# Nanobody substitutions against an ArnR1-like protein

The target is an ArnR1-like winged helix-turn-helix domain-containing protein from the TACK group.

Target sequence, possibly a single domain: MALKAIHIHRVYGEDMLRRSGRRTKYDIYAEILEVVRRLEPCSLTRASYGARLPVDRAKKVIEKLVSAGLLHEELINDKKRYRITGRGLEFLEVYWKMREFMVILEG

Starting nanobody, numbered sequentially: QVQLVESGGGLVQVGGSLRLSCVVSGSISRLPSVGWYRQAPGKRREMVADISSLGYISYAGSVKGRFTISRDNAKKTSYLQMNNVKPEDTGVYYCRLFGLSGYWGQGTQVTVSS

None of these binders has been made or assayed; all structures and binding effects are predictions.

## Trial 1: Y56F

What happens when Y56F removes a hydroxyl from the binder's CDR2 loop?

The design ranks about the same. Phe56 lies against target Gly86, Leu89, Glu90 and Glu93 just as Tyr56 does, suggesting that the hydroxyl adds little here. The starting design remains the template, the best so far and the basis for the next trial.

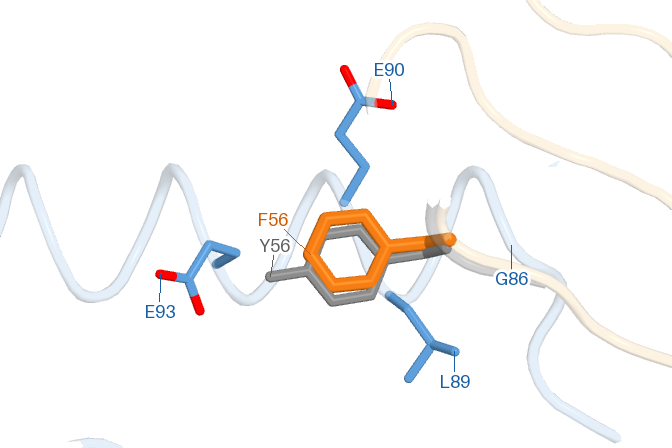
Y56F beside target Gly86, Leu89, Glu90 and Glu93, with the old side chain gray, the new one orange and target residues blue. Here and below, any dashes link polar atoms that lie close in one sampled model; the text goes by what most predictions agree on, which may be fewer bonds.

## Trial 2: Y56L

How does Y56L, replacing the ring with a branched side chain, fare?

It gives a poorer predicted binder, with no reliable placement on the target. A flat ring may cover the target helix around Leu89 better than leucine can. Tyr56 stays.

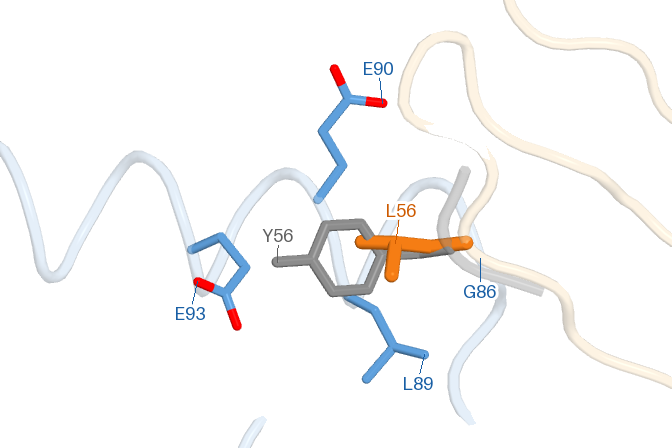
Y56L with target Gly86, Leu89, Glu90 and Glu93.

## Trial 3: F98L

What does a similar exchange, F98L, do in CDR3?

It ranks higher and becomes the template. Phe98 rests against target Gly69 and Arg87, whereas Leu98 only grazes these and Thr85. Binder Arg44 trades a salt bridge with target Glu73 for packing against Leu75, and binder Asp50 loses its hydrogen bond to the target's Arg87 backbone. Binder Lys64 is no longer near target Arg83, which may ease repulsion, but these mixed changes do not clearly explain the gain.

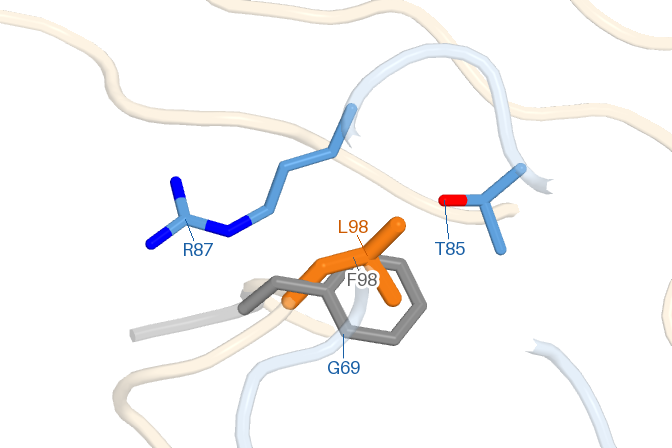
F98L with target Gly69, Thr85 and Arg87.

## Trial 4: L54R

What follows when L54R adds a positive charge to CDR2?

The result is a far poorer predicted binder. Leu54 leans on target Glu90 and hydrogen-bonds to it through the binder backbone. The variant cannot be placed with confidence, leaving the cause unclear, and the template is unchanged.

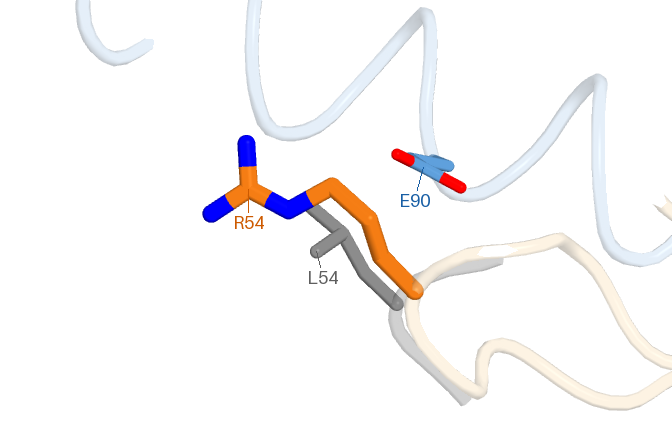
L54R with target Glu90.

## Trial 5: I57T

Does it matter if I57T makes this CDR2 residue smaller and more polar?

The rank is essentially unchanged. Either side chain only brushes target Gly86 and Leu89, so little packing seems to be at stake. A new hydrogen bond from binder Ser33 to target Arg87 brings no evident benefit, and Ile57 stays.

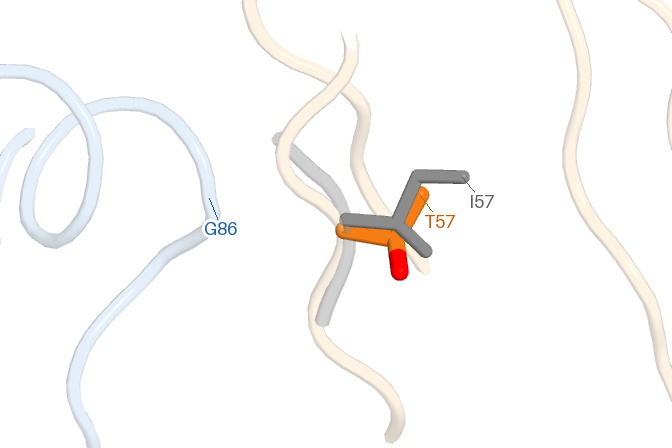
I57T with target Gly86.

## Trial 6: Y56L/L98F/G99L

How does Y56L/L98F/G99L, altering CDR2 and CDR3 together, compare with the template?

It ranks far lower and is dropped. No dependable binding arrangement emerges. Leu56 and Phe98 have each been the less favored option already, and Leu99 adds bulk where glycine skims target Ser67, Ala68, Gly69 and Arg87. Any of them could contribute.

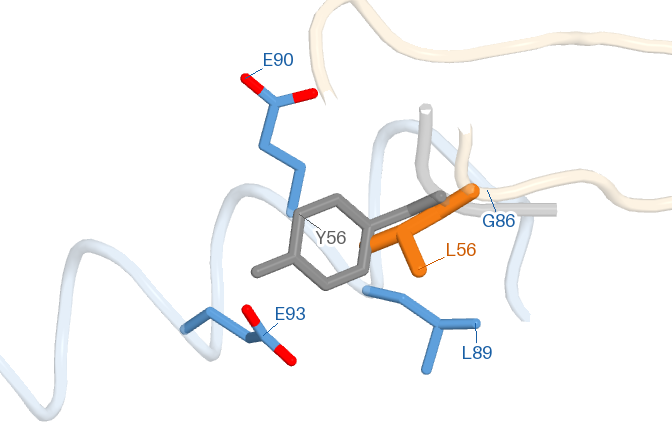
Y56L from this combination, with target Gly86, Leu89, Glu90 and Glu93.

## Trial 7: Y56L

What does Y56L do alone, now that the template carries Leu98?

Again it makes a poorer predicted binder. This time Leu56 is modelled against the same target residues as tyrosine: Gly86, Leu89, Glu90 and Glu93. Reaching the same neighbors is apparently not enough, and the broad aromatic face probably fits them better. The template keeps Tyr56.

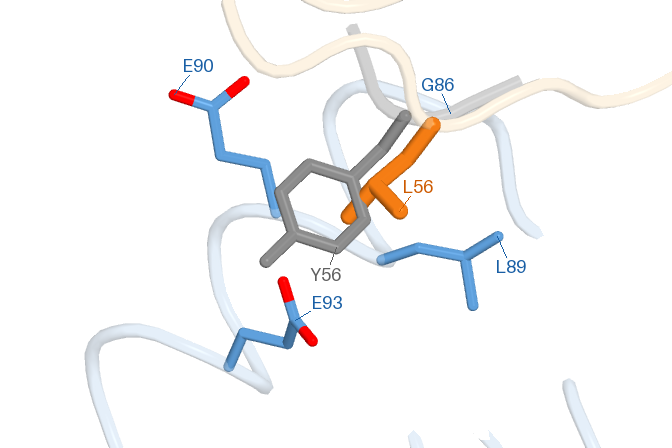
Y56L beside target Gly86, Leu89, Glu90 and Glu93.

## Trial 8: D50L/S52E/Y56K

What comes of rearranging the charges in CDR2 with D50L/S52E/Y56K?

This design ranks far lower and is set aside. Its position on the target is uncertain. In the template, Asp50 hydrogen-bonds to the target's Gly86 backbone, and Ser52 to target Glu90. A leucine side chain cannot make the former bond, glutamate may repel Glu90, and lysine removes the binder's ring at 56. Their separate effects are unknown.

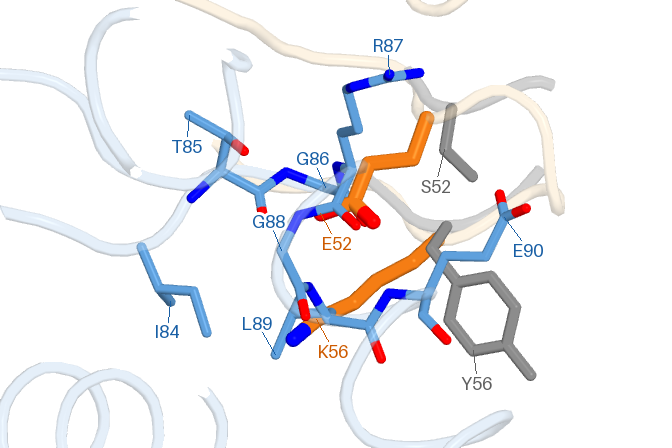
S52E and Y56K with the target stretch from Ile84 to Glu90.

## Trial 9: S58R

How does the design respond to S58R, a long cationic side chain in place of serine?

It becomes a far poorer predicted binder, lacking a trustworthy pose. Ser58 hydrogen-bonds to the backbone of target Ile84 and sits against Thr85. Arginine may forfeit that bond while bringing like charge toward target Arg83. The substitution is not kept.

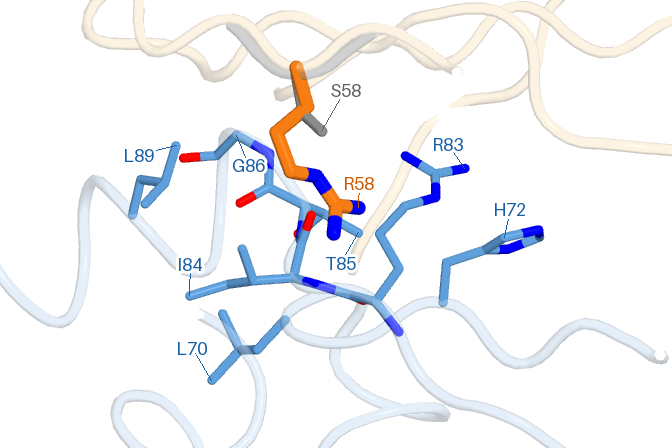
S58R with nearby target residues, including His72, Arg83, Ile84 and Thr85.

## Trial 10: S52L

What if S52L exchanges another CDR2 serine for a hydrophobic residue?

The variant ranks far lower, so Ser52 stays. Serine fits against target Arg87 and Glu90 and donates a hydrogen bond to the latter. Leucine is bulkier and has no hydroxyl, which may be why no convincing complex is predicted.

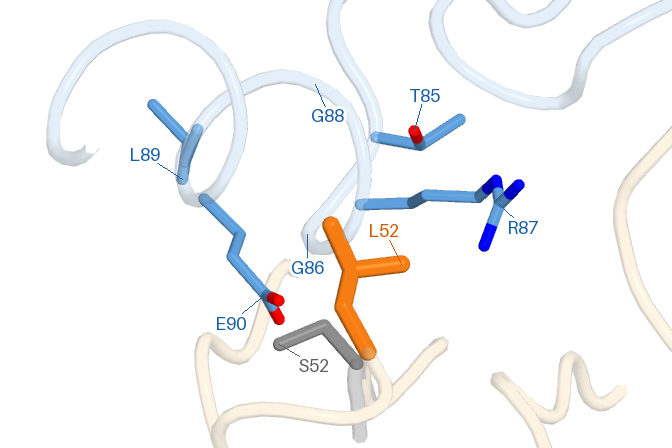
S52L with the target stretch from Thr85 to Glu90.

## Trial 11: L54P

What is the effect of constraining the CDR2 backbone with L54P?

A poorer predicted binder results, and the template stands. Pro54 still touches target Glu90, but proline has no amide hydrogen, and the backbone hydrogen bond disappears. Binder Ser52 also loses its bond to Glu90, and binder Ser33 its contact with target Arg87. The thinner network around Glu90 is a likely cause.

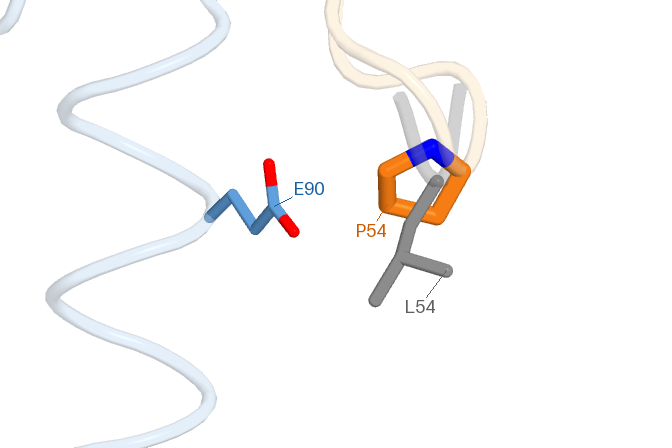
L54P with target Glu90.

## Trial 12: L54R/L98W/G102S

Where does the combination L54R/L98W/G102S rank?

It ranks higher, and all three substitutions enter the template. Arg54 preserves leucine's contacts with target Glu90 and adds a salt bridge to Glu93. Trp98 spreads over target Ser67, Ala68, Gly69 and Arg87, where Leu98 makes glancing contact at most. Binder residue 102 has no consistent target contact before or after.

Binder Asp50 regains its bond to the target's Arg87 backbone and binder Tyr56 gains one to target Glu93, although binder Lys64 again approaches target Arg83. Since L54R alone ranks far lower, context matters. Perhaps tryptophan steadies an arrangement that suits arginine, but this trial cannot assign the credit.

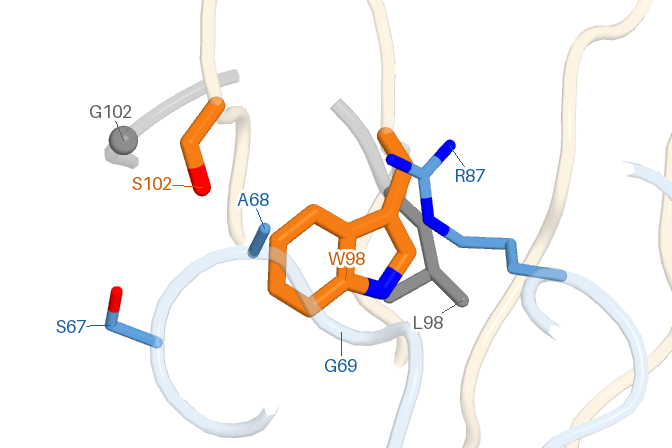
L98W and G102S with target Ser67, Ala68, Gly69 and Arg87.

## Trial 13: D50L/R54H

How does this template take D50L/R54H?

The pair yields a far poorer predicted binder with no well-defined placement, and is discarded. Leucine cannot reproduce the hydrogen bonds from Asp50 to the backbone of target Gly86 and Arg87. Histidine, shorter and mostly neutral, is unlikely to replace the salt bridge to target Glu93. Either loss could matter.

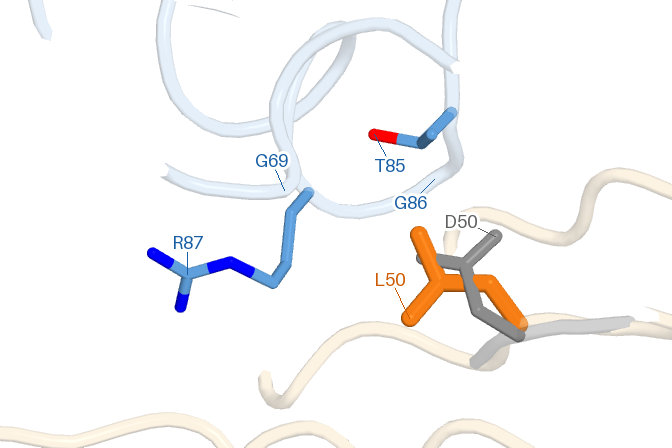
D50L with target Gly69, Thr85, Gly86 and Arg87.

## Trial 14: W98Y

What happens when W98Y swaps one aromatic residue for another in CDR3?

The design ranks far lower, and its pose is unresolved. Tyrosine may fail to cover target Ser67, Ala68, Gly69 and Arg87 as tryptophan does, or its hydroxyl may fit badly. Size alone is not the rule, given that leucine outranks phenylalanine in trial 3. Trp98 is retained.

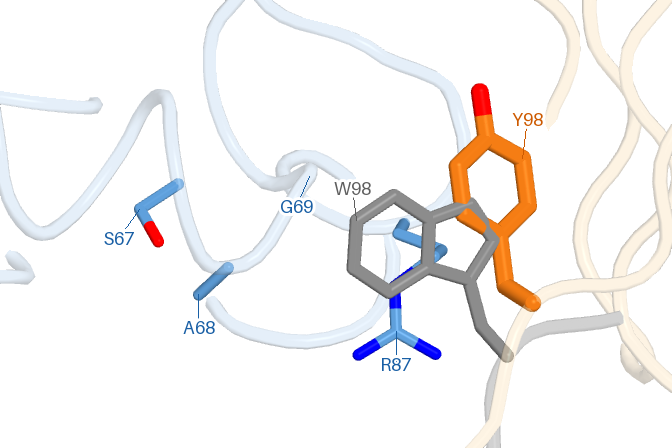
W98Y with target Ser67, Ala68, Gly69 and Arg87.

## Trial 15: P32G/S58M

How does P32G/S58M, spanning CDR1 and CDR2, perform?

It is a better predicted binder and becomes the template. Met58 gives up serine's hydrogen bond to the target's Ile84 backbone but extends its packing from Thr85 to His72 and Arg83. A flexible, uncharged chain may suit this patch where arginine does not.

Binder Met47 loses contact with target His72, while binder Asp50 settles against target Gly86. Neither residue at binder position 32 steadily touches the target, but glycine could alter the loop, so the gain belongs to the pair.

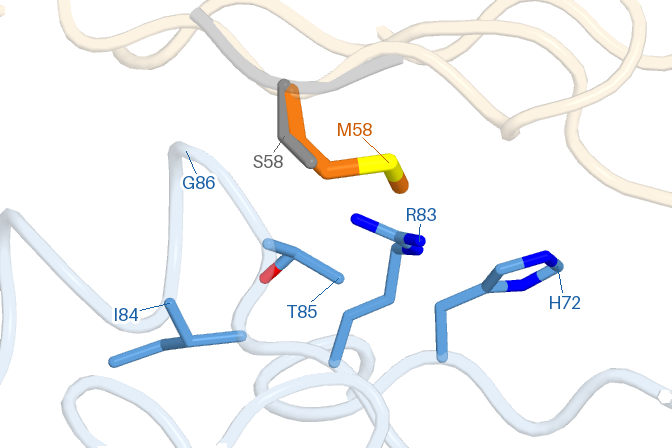
S58M with target His72 and Arg83 through Gly86.

## Trial 16: Y59I

What does Y59I change at the next position along CDR2?

The design ranks higher, and Ile59 joins the template. Tyrosine and isoleucine both make only marginal contact with target Arg83, so the contacts do not explain the improvement.

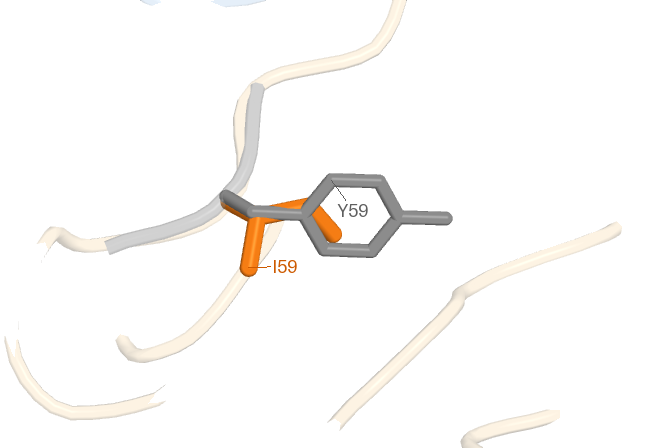
Y59I, with no target residue close enough to draw.

## Trial 17: S52H/I57V/W98F

How does S52H/I57V/W98F measure up?

It ranks about level with the template, which is kept. The nanobody, however, is modelled in a different pose. His52 leaves target Glu90 to lie against Met16 and Trp96, hydrogen-bonding to Glu34 and Trp96. Binder Val57 pairs backbone to backbone with target Glu14, and binder Phe98 meets target Arg37. The similar rank therefore does not show that the original site tolerates these substitutions.

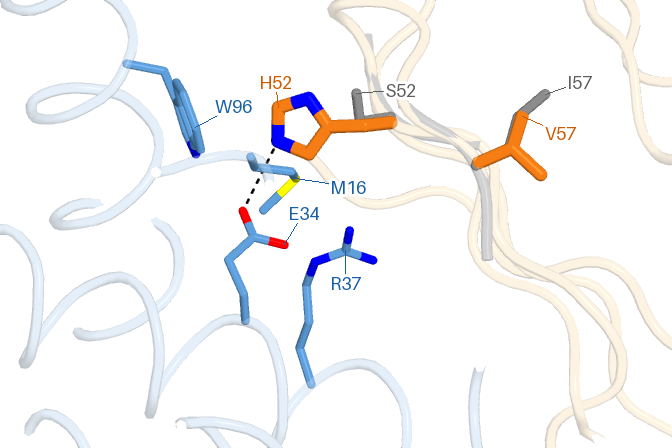
S52H and I57V with target Met16, Glu34, Arg37 and Trp96.

## Trial 18: S53Y

What results when S53Y puts a large ring into CDR2?

The variant is a far poorer predicted binder, so Ser53 remains. Serine hydrogen-bonds to target Glu90 through both backbone and side chain. Tyrosine keeps only the backbone bond, presumably because its hydroxyl sits too far out. Binder Met58 also loses its packing against target Ile84.

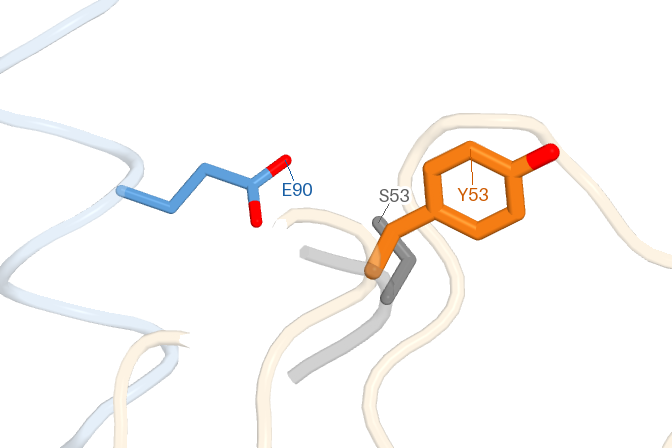
S53Y with target Glu90.

## The final design: P32G/L54R/S58M/Y59I/F98W/G102S

The best design overall comes from trial 16. It ranks far higher than the starting nanobody, and its interface is predicted with moderate confidence.

Final sequence: QVQLVESGGGLVQVGGSLRLSCVVSGSISRLGSVGWYRQAPGKRREMVADISSRGYIMIAGSVKGRFTISRDNAKKTSYLQMNNVKPEDTGVYYCRLWGLSSYWGQGTQVTVSS

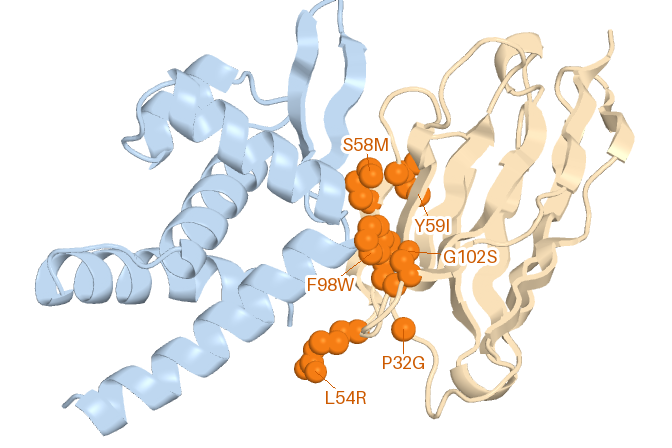
The final complex, with the target pale blue, the binder pale orange and side chains that differ from the start as orange spheres.

## What this target wants from a binder

The predictions favor an interface carried by CDR2 along the target helix from Gly86 to Glu93. Binder Asp50 accepts hydrogen bonds from the backbone at the start of that helix. The small hydroxyl side chains of binder Ser52 and Ser53, with the backbone at 53 and 54, hold target Glu90. An aromatic ring at binder position 56 covers the helix surface.

Around this core, the favored design has uncharged Met58 against target His72 and Arg83 through Thr85, Trp98 across target Ala68, Gly69 and Arg87, and Arg54 paired with target Glu93. Each arrives with other substitutions, and Arg54 in particular depends on its context.

At this site, the predictions argue against bulky residues at binder positions 52 and 53, proline at 54, leucine at 56, arginine at 58 and tyrosine at 98. Leucine at 50 also looks unfavorable, though it appears only in combinations.